# What does this patch of a tail assembly chaperone ask of a binder?

What is the target? It is a tail assembly chaperone from unclassified Comamonas, shown here as a sequence that may be a single domain of the protein.

Target sequence: MAIKLGNRPETFAQRTVTFPMPDGTTGKIKYKGVYRTRTDFGEMLDQMNADKEDGPAVDEKTRWEQLFSQGSESNGRFLVAAIKTWDAEIELDVESLTQFSDELPGGAAALLEDYRQICLNGRLGN

What is the chemical problem? The site is mostly helical and mixes two characters. One part is greasy and aromatic, with F41, L45, W64, L67, F68, F78 and L112 of the target. The other is a loop rich in acid, including E53, D54, D59 and E60, with P56 and V58 among them. A binder has to bury oily side chains against the first while satisfying charge and polar backbone at the second.

What meets it? A 66-residue minibinder made of helices. Its helix 1 runs along the acidic loop and W64, while helices 2 and 3 cover the aromatic patch.

Starting binder sequence: SREERARIVMRHIREAFGDDAEQAATFSFPILEKLRRILRVPVVAGESTADLARALMEAYRRRFLQ

In silico complex, binder last:
């Protein structure tokens, strides 16, 4: 088998994540993540940290609603950057992915964890 | 300050999820990564997001609860 360097595909191979739905069924999403090397993934995290160095805008009066909304938006922005294509009938934009993360936090978490593991540890496979 | 913001966020996470790192991991991976930087939690090879959440809870206890 010939192993080559320098081949930078546009995406990783298609992957599948599953997660619980509010109605008790199992949700399933197939996606292709944006190809990122370990170093590329590190740069992505550095950029996210640089944009909000002080962390979320909170104080002692911050309500739980506001905090969870910030979490959902943060997940949404990450997913827009991570997902190239998927089979969900949801637009790949920040507003839609924020709503997805808010309504289906298990799905957002599954996608984020799967993408993270591919980039950092090369865990590919269905 | 950024440390005070981290304290507030971690307090809410602990109140919402208790010590359940798996549930806490669903809050927001990007925010948990920012908290890693603020609370100076080291990166561990092969860690899951739940492992990160657990480490953040430990750092929170050390820094702000005692």
């Amino acid at each position: 088998m010939a192993i080559k360097l320098g081949n930078r595909p546009e995406t990783f191979a298609q992957r599948t994540v599953t997660f619980p739905m509010p109605d008790g069924t199992t949700g399933k999403i197939k996606y292709k993540g944006v190809y990122r090397t370990r170093t590329d993934f590190g740069e992505m995290l550095d950029q996210m940290n640089a944009d909000k160095e002080d962390g979320p805008a909170v104080d002692e009066k911050t309500r739980w609603e506001q905090l969870f909304s910030q979490g959902s938006e943060s997940n949404g922005r990450f997913l827009v950057a991570a997902i190239k294509t998927w089979d969900a009938e949801i637009e790949l934009d920040v507003e839609s992915l924020t709503q997805f993360s808010d309504e289906l936090p298990g799905g957002a978490a599954a996608l984020l964890e799967d993408y993270r593991q591919i980039c950092l540890n090369g865990r590919l496979g269905n | 300050s950024r440390e005070e913001r981290a304290r507030i966020v971690m307090r809410h996470i602990r109140e919402a999820f208790g010590d359940d790192a798996e549930q806490a991991a669903t809050f927001s991976f990007p925010i948990l990564e920012k908290l890693r930087r603020i609370l100076r939690v080291p990166v561990v090879a092969g860690e899951s997001t739940a492992d990160l959440a657990r480490a953040l809870m430990e750092a929170y206890r050390r820094r702000f609860l005692q």

How far can the answers be trusted? Structures and binding changes alike are computed here, not measured. Each design is compared with the parent sequence, meaning the best one so far.

## 1. S28→N

Does S28→N do anything to binding at all? S28 is a binder residue in the loop between helices 2 and 3. It sits against G71 of the target and hydrogen-bonds to S74 and N75.

Prediction: Not really, it's neutral, and the parent sequence stays. N28 still rests on G71 and keeps the hydrogen bond to S74, but loses the one to N75. The binder's T26 picks up a backbone hydrogen bond to N75 instead. Both side chains are small and polar, which probably explains the tolerance.

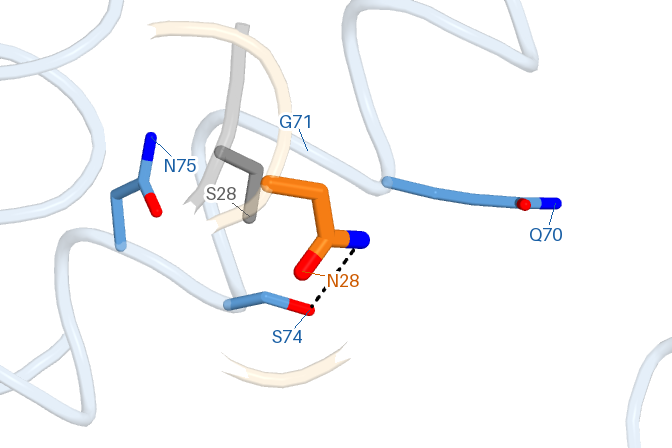
Close-up of S28→N with target residues Q70, G71, S74 and N75; the old side chain is gray, the new one orange and the target blue. Here and below, any dashes link polar atoms that lie close in one sampled model; the discussion ignores those that don't recur across predictions.

## 2. I8→G/E47→Q

Say what I8→G/E47→Q does to the interaction with the target. On helix 1, I8 lies against V58, D59 and E60. In the loop before helix 4, E47 forms a salt bridge with R116, and its backbone hydrogen-bonds to R116 and Q117.

Prediction: Nothing notable; the interaction is expected to hold, and the parent sequence stays. G8 has only marginal contact with D59 and E60. Q47 loses the salt bridge, being uncharged, but the backbone hydrogen bonds remain, and they may be what preserves this corner. The two mutations came together, so opposing effects could be hidden.

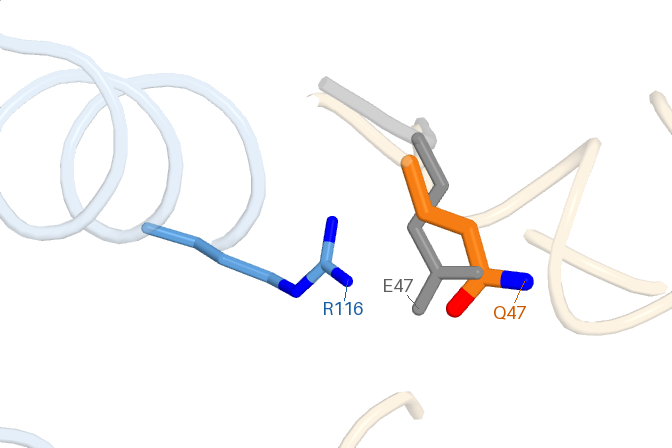
Close-up of E47→Q with target residue R116.

## 3. R5→W/F29→L

Does R5→W/F29→L confer improved recognition of the target? R5, on helix 1, touches D54 and V58 and hydrogen-bonds to the backbone of G55. F29, on helix 3, reaches F41, L45, F78, L112 and R116, and its backbone hydrogen-bonds to N75.

Prediction: No; recognition is about unaffected, and the parent sequence stays. W5 keeps only V58. L29 holds F78, L112, R116 and the backbone hydrogen bond, but gives up F41 and L45. Leucine is still oily, which plausibly keeps it at home here, though the pair cannot be untangled.

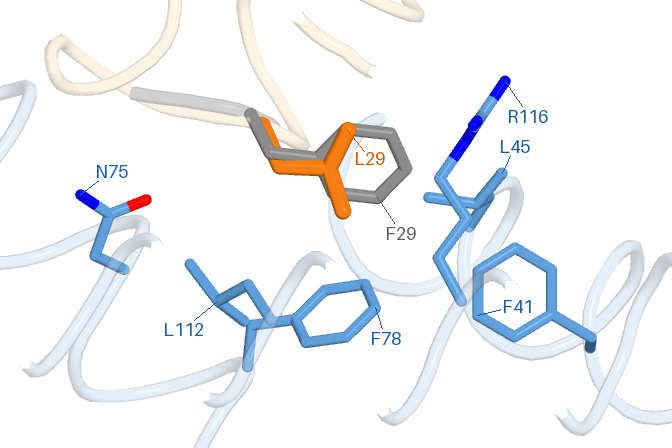
Close-up of F29→L with target residues F41, L45, N75, F78, L112 and R116.

## 4. R11→G

Is the R11→G variant predicted to strengthen or weaken binding to the target? R11 sits on helix 1 and forms a salt bridge with E60.

Prediction: Neither; predicted binding stays about the same, and so does the parent sequence. G11 has no lasting contact with the target. The binder's R7 also pairs with E60, so R11 may be partly redundant. Nearby, H12 gains a hydrogen bond to the backbone of D59 but loses its contact with W64.

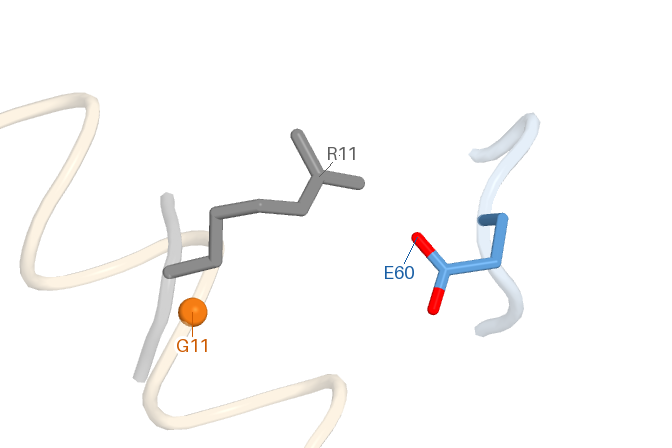
Close-up of R11→G with target residue E60.

## 5. R2→K

What would you expect if R2→K were applied to the binder and then tested against the target? R2 is near the start of helix 1, resting on D54.

Prediction: Expect roughly unchanged binding; the parent sequence is kept. K2 rests on D54 just as R2 did. Both side chains are long and positively charged, so either should suit an acidic neighbor. Elsewhere, the binder's K34 gains a hydrogen bond to the backbone of N49.

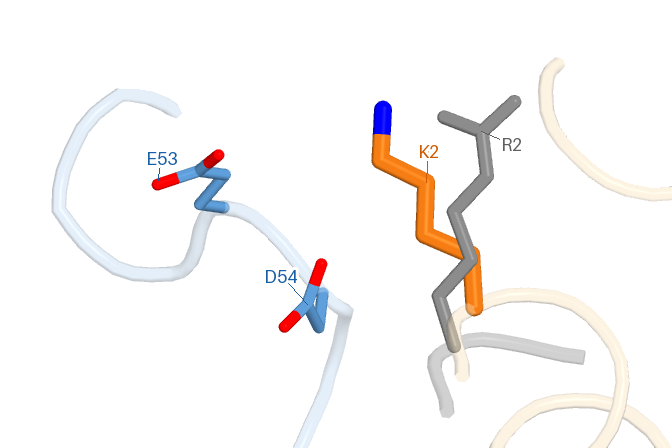
Close-up of R2→K with target residues E53 and D54.

## 6. F29→M

Is F29→M harmful or helpful to the complex with the target? F29 is again the helix 3 residue that touches F41, L45, F78, L112 and R116, with a backbone hydrogen bond to N75.

Prediction: Helpful, and by a large margin. F29→M is carried forward into the parent sequence. M29 still meets F41, F78, L112 and R116, but L45 and the backbone hydrogen bond drop off the list, while the binder's A16 gains F68. Fewer contacts do not explain a large gain. One possibility is that methionine, oily but more flexible than phenylalanine, settles better among these side chains.

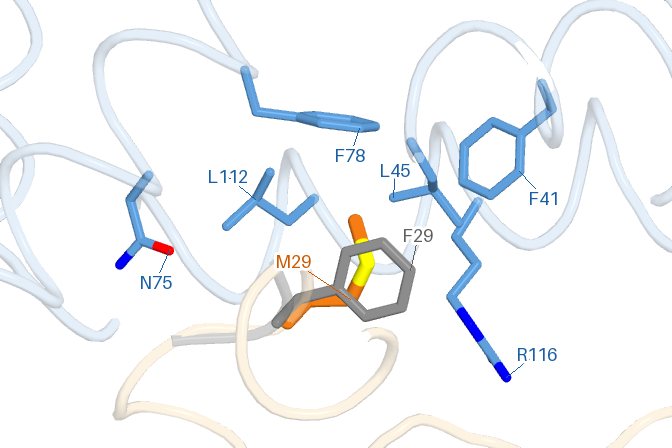
Close-up of F29→M with target residues F41, L45, N75, F78, L112 and R116.

## 7. R5→A/T49→S

Does R5→A/T49→S do anything to binding at all? In the parent sequence, R5 now lies against V58. T49, on helix 4, hydrogen-bonds to E113 through both its backbone and its side chain.

Prediction: Yes, it weakens it severely, so the parent sequence stays. S49 keeps both kinds of hydrogen bond to E113. A5 is left with only faint contact with P56 and V58, and A16 loses F68. The likelier culprit is the loss of a long, positive side chain beside an acidic loop, but the mutations were not tested apart.

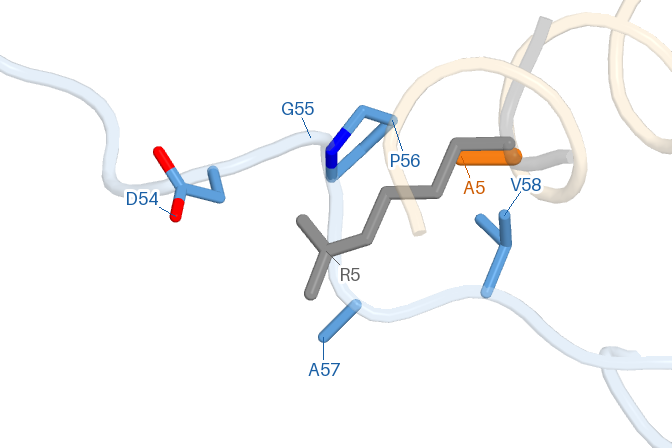
Close-up of R5→A with target residues D54, G55, P56, A57 and V58.

## 8. M29→W/K34→Y

Say what M29→W/K34→Y does to the interaction with the target. M29 touches F41, F78, L112 and R116. K34, further along helix 3, rests on N49.

Prediction: It loosens the interaction greatly, and the parent sequence is retained. W29 gains L45 but loses L112. Y34 leaves N49 for D54, G55 and P56. Around them, the binder's R37 loses a salt bridge with D46, and S28 its hydrogen bond to S74. Tryptophan's rigid bulk may disturb the fit, although Y34 could share the blame.

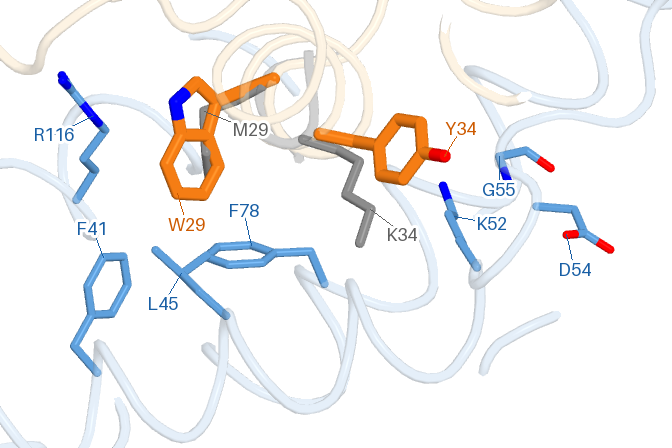
Close-up of M29→W and K34→Y with target residues F41, L45, K52, D54, G55, F78 and R116.

## 9. E15→D

Does E15→D confer improved recognition of the target? E15 is on helix 1, where it lies against W64.

Prediction: No; recognition is largely unaffected, and the parent sequence stays. D15 also reaches W64. The charge is the same and the side chain only slightly shorter, which fits the quiet result. H12 trades a hydrogen bond to the backbone of T62 for one to the backbone of D59.

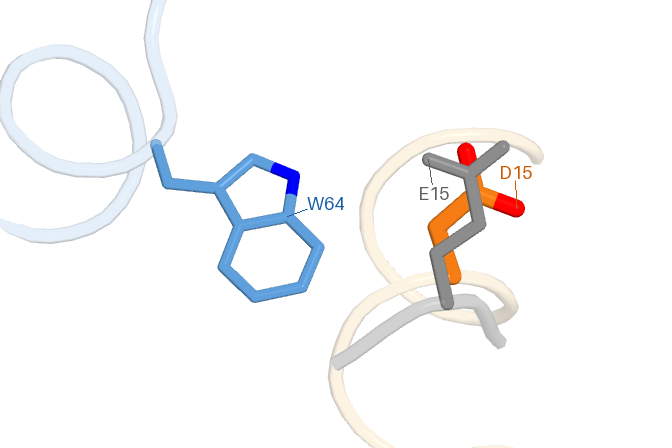
Close-up of E15→D with target residue W64.

## 10. S28→L/P30→Q

Is the S28→L/P30→Q variant predicted to strengthen or weaken binding to the target? S28 touches G71 and hydrogen-bonds to S74 and N75. P30, at the start of helix 3, lies against F78.

Prediction: Predicted to weaken it, by a wide margin; the parent sequence stands. The model does not place this complex reliably, so there are no new contacts to interpret. Leucine cannot make the side-chain hydrogen bonds that serine can, and glutamine puts a polar group near F78. Either could contribute.

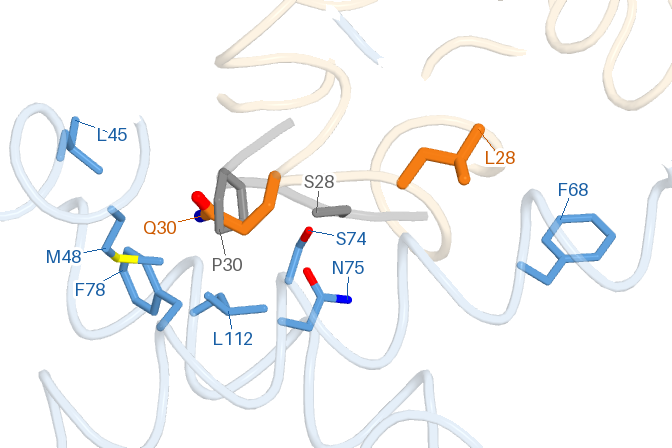
Close-up of S28→L and P30→Q with target residues L45, M48, F68, S74, N75, F78 and L112.

## 11. A16→L

What would you expect if A16→L were applied to the binder and then tested against the target? A16 is a small helix 1 residue touching W64 and F68.

Prediction: Expect weaker binding, likely; the parent sequence is unchanged. L16 touches the same two aromatics, yet the neighboring F17 loses F68. The larger side chain may be crowding its neighbor out of a tight spot.

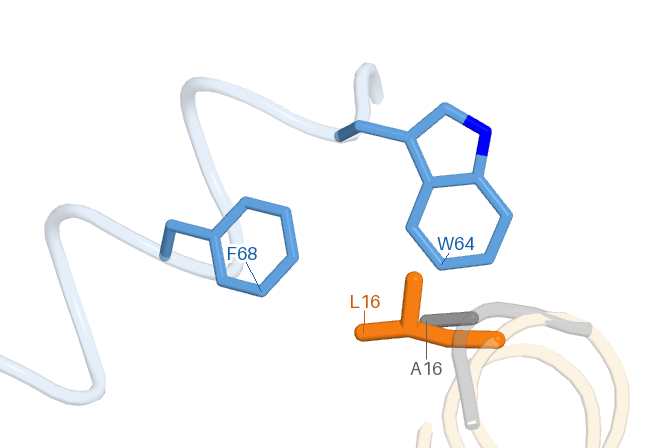
Close-up of A16→L with target residues W64 and F68.

## 12. R7→K/R36→W

Is R7→K/R36→W harmful or helpful to the complex with the target? R7, on helix 1, forms a salt bridge with E60. R36, on helix 3, sits near R116, a residue of the same charge.

Prediction: Harmful, strongly so, and the parent sequence stays. Again the modelled pose is too uncertain to read contacts from. Lysine keeps the positive charge at position 7, while tryptophan is a far more drastic change at position 36, but that does not prove which one matters.

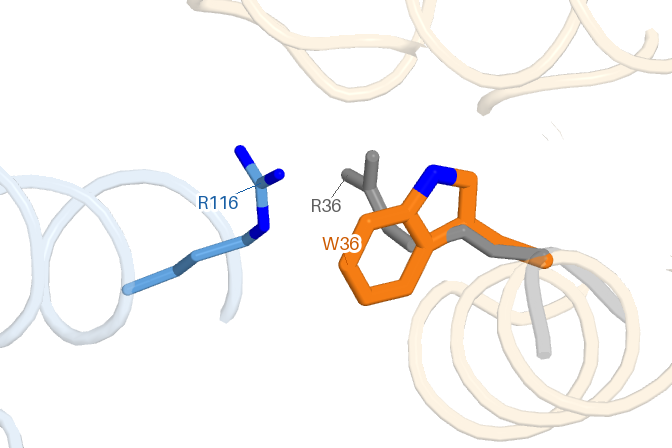
Close-up of R36→W with target residue R116.

## 13. E4→K

Does E4→K do anything to binding at all? E4, on helix 1, is near E60 of the target, so two negative charges face each other.

Prediction: Not really, it's neutral, and the parent sequence remains. Reversing the charge removes the repulsion on paper, but K4 makes only slight contact with E60. That weak contact may be why the swap gains so little.

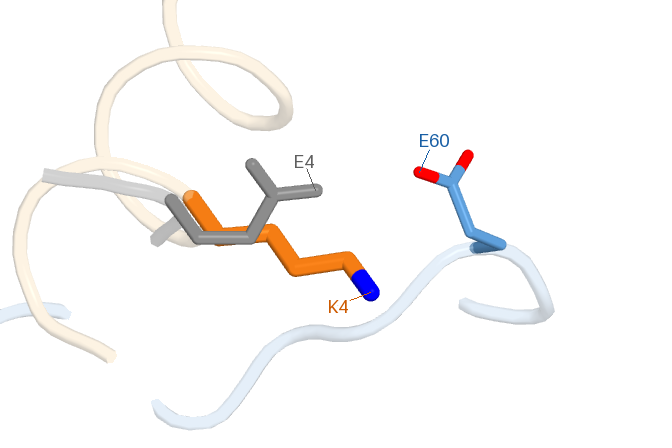
Close-up of E4→K with target residue E60.

## 14. F17→W

Say what F17→W does to the interaction with the target. F17 is on helix 1 and lies against F68.

Prediction: It tightens the interaction, a plain improvement, and W17 enters the parent sequence. W17 stays on F68, offering a larger aromatic surface, which is the probable benefit. R5 also gains a hydrogen bond to the backbone of G55, and K34 reaches G55, while A16 lets go of F68.

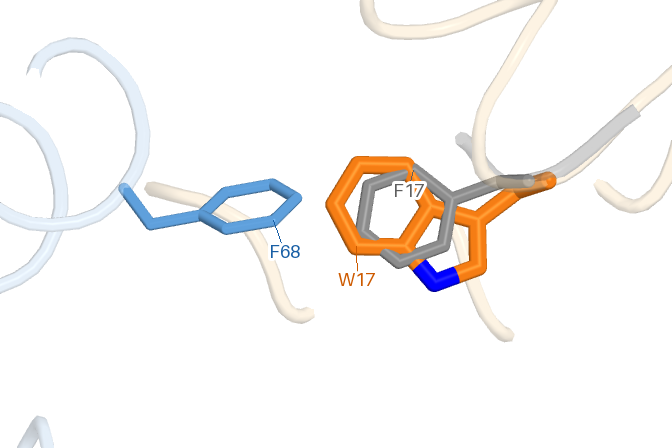
Close-up of F17→W with target residue F68.

## 15. H12→R/K34→L

Does H12→R/K34→L confer improved recognition of the target? H12, on helix 1, touches W64 and L67 and hydrogen-bonds to the backbone of T62. K34, on helix 3, rests on N49 and G55.

Prediction: Yes, recognition improves plainly, and both mutations join the parent sequence. R12 reproduces every contact of H12. L34 keeps N49 and adds K52 and P56, so an oily side chain meeting proline is a reasonable explanation. Still, the pair was never split, and R12 may contribute too.

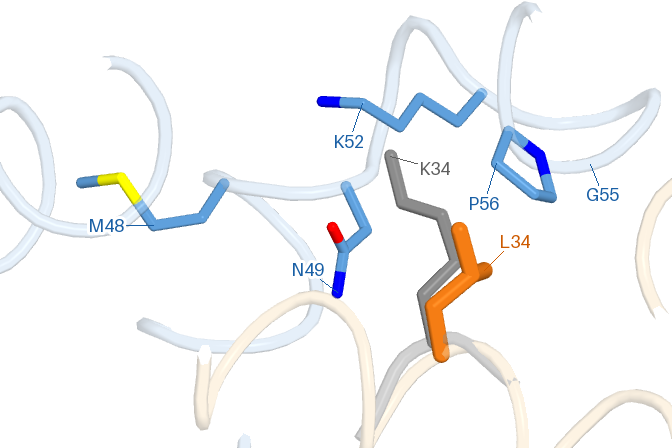
Close-up of K34→L with target residues M48, N49, K52, G55 and P56.

## 16. F27→L

Is the F27→L variant predicted to strengthen or weaken binding to the target? F27, on helix 2, touches L67, F68 and G71, and its backbone hydrogen-bonds to N75.

Prediction: Predicted to weaken it, so the parent sequence stays as it was. L27 keeps the backbone hydrogen bond but loses all three packing contacts. Leucine is smaller and lacks the aromatic ring, which probably leaves this greasy spot poorly filled.

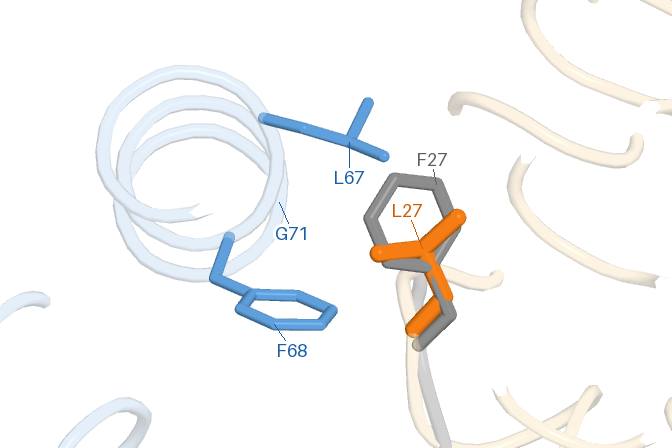
Close-up of F27→L with target residues L67, F68 and G71.

## Where does the binder end up?

The best design carries F29→M, F17→W, H12→R and K34→L, and is predicted to bind far better than the starting one.

Final binder sequence: SREERARIVMRRIREAWGDDAEQAATFSMPILELLRRILRVPVVAGESTADLARALMEAYRRRFLQ

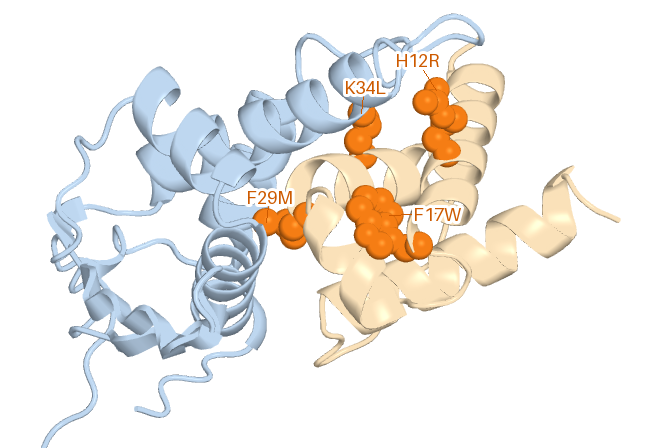
The whole final complex, with the target pale blue, the binder pale orange and the side chains that differ from the start as orange spheres.

## What does this target want from a binder?

Which positions carry the greasy half? The predictions favor an oily but not oversized residue at 29, facing F78 and L112. Methionine does best, and leucine passes in a paired design; tryptophan appears only in a paired design that fails badly. They favor phenylalanine at 27 over leucine, a large aromatic at 17 against F68, and a small residue at 16.

What suits the acidic loop? Long positive side chains at 2 and 5 are sensible near D54, and lysine serves as well as arginine at 2. Position 5 is less settled: alanine appears in a much weaker pair, tryptophan in a neutral one. Near E60, R11 looks dispensable, and reversing the charge at 4 gains nothing clear.

What about the edges? Leucine at 34 and arginine at 12 are favored as a pair. A small polar residue at 28 is well tolerated, and acid at 15 can be either length.

What is best avoided? The predictions advise against extra bulk at 16 and a smaller, non-aromatic side chain at 27. They also urge caution with leucine at 28 together with glutamine at 30, and with tryptophan at 36 together with lysine at 7, since neither pair has been separated.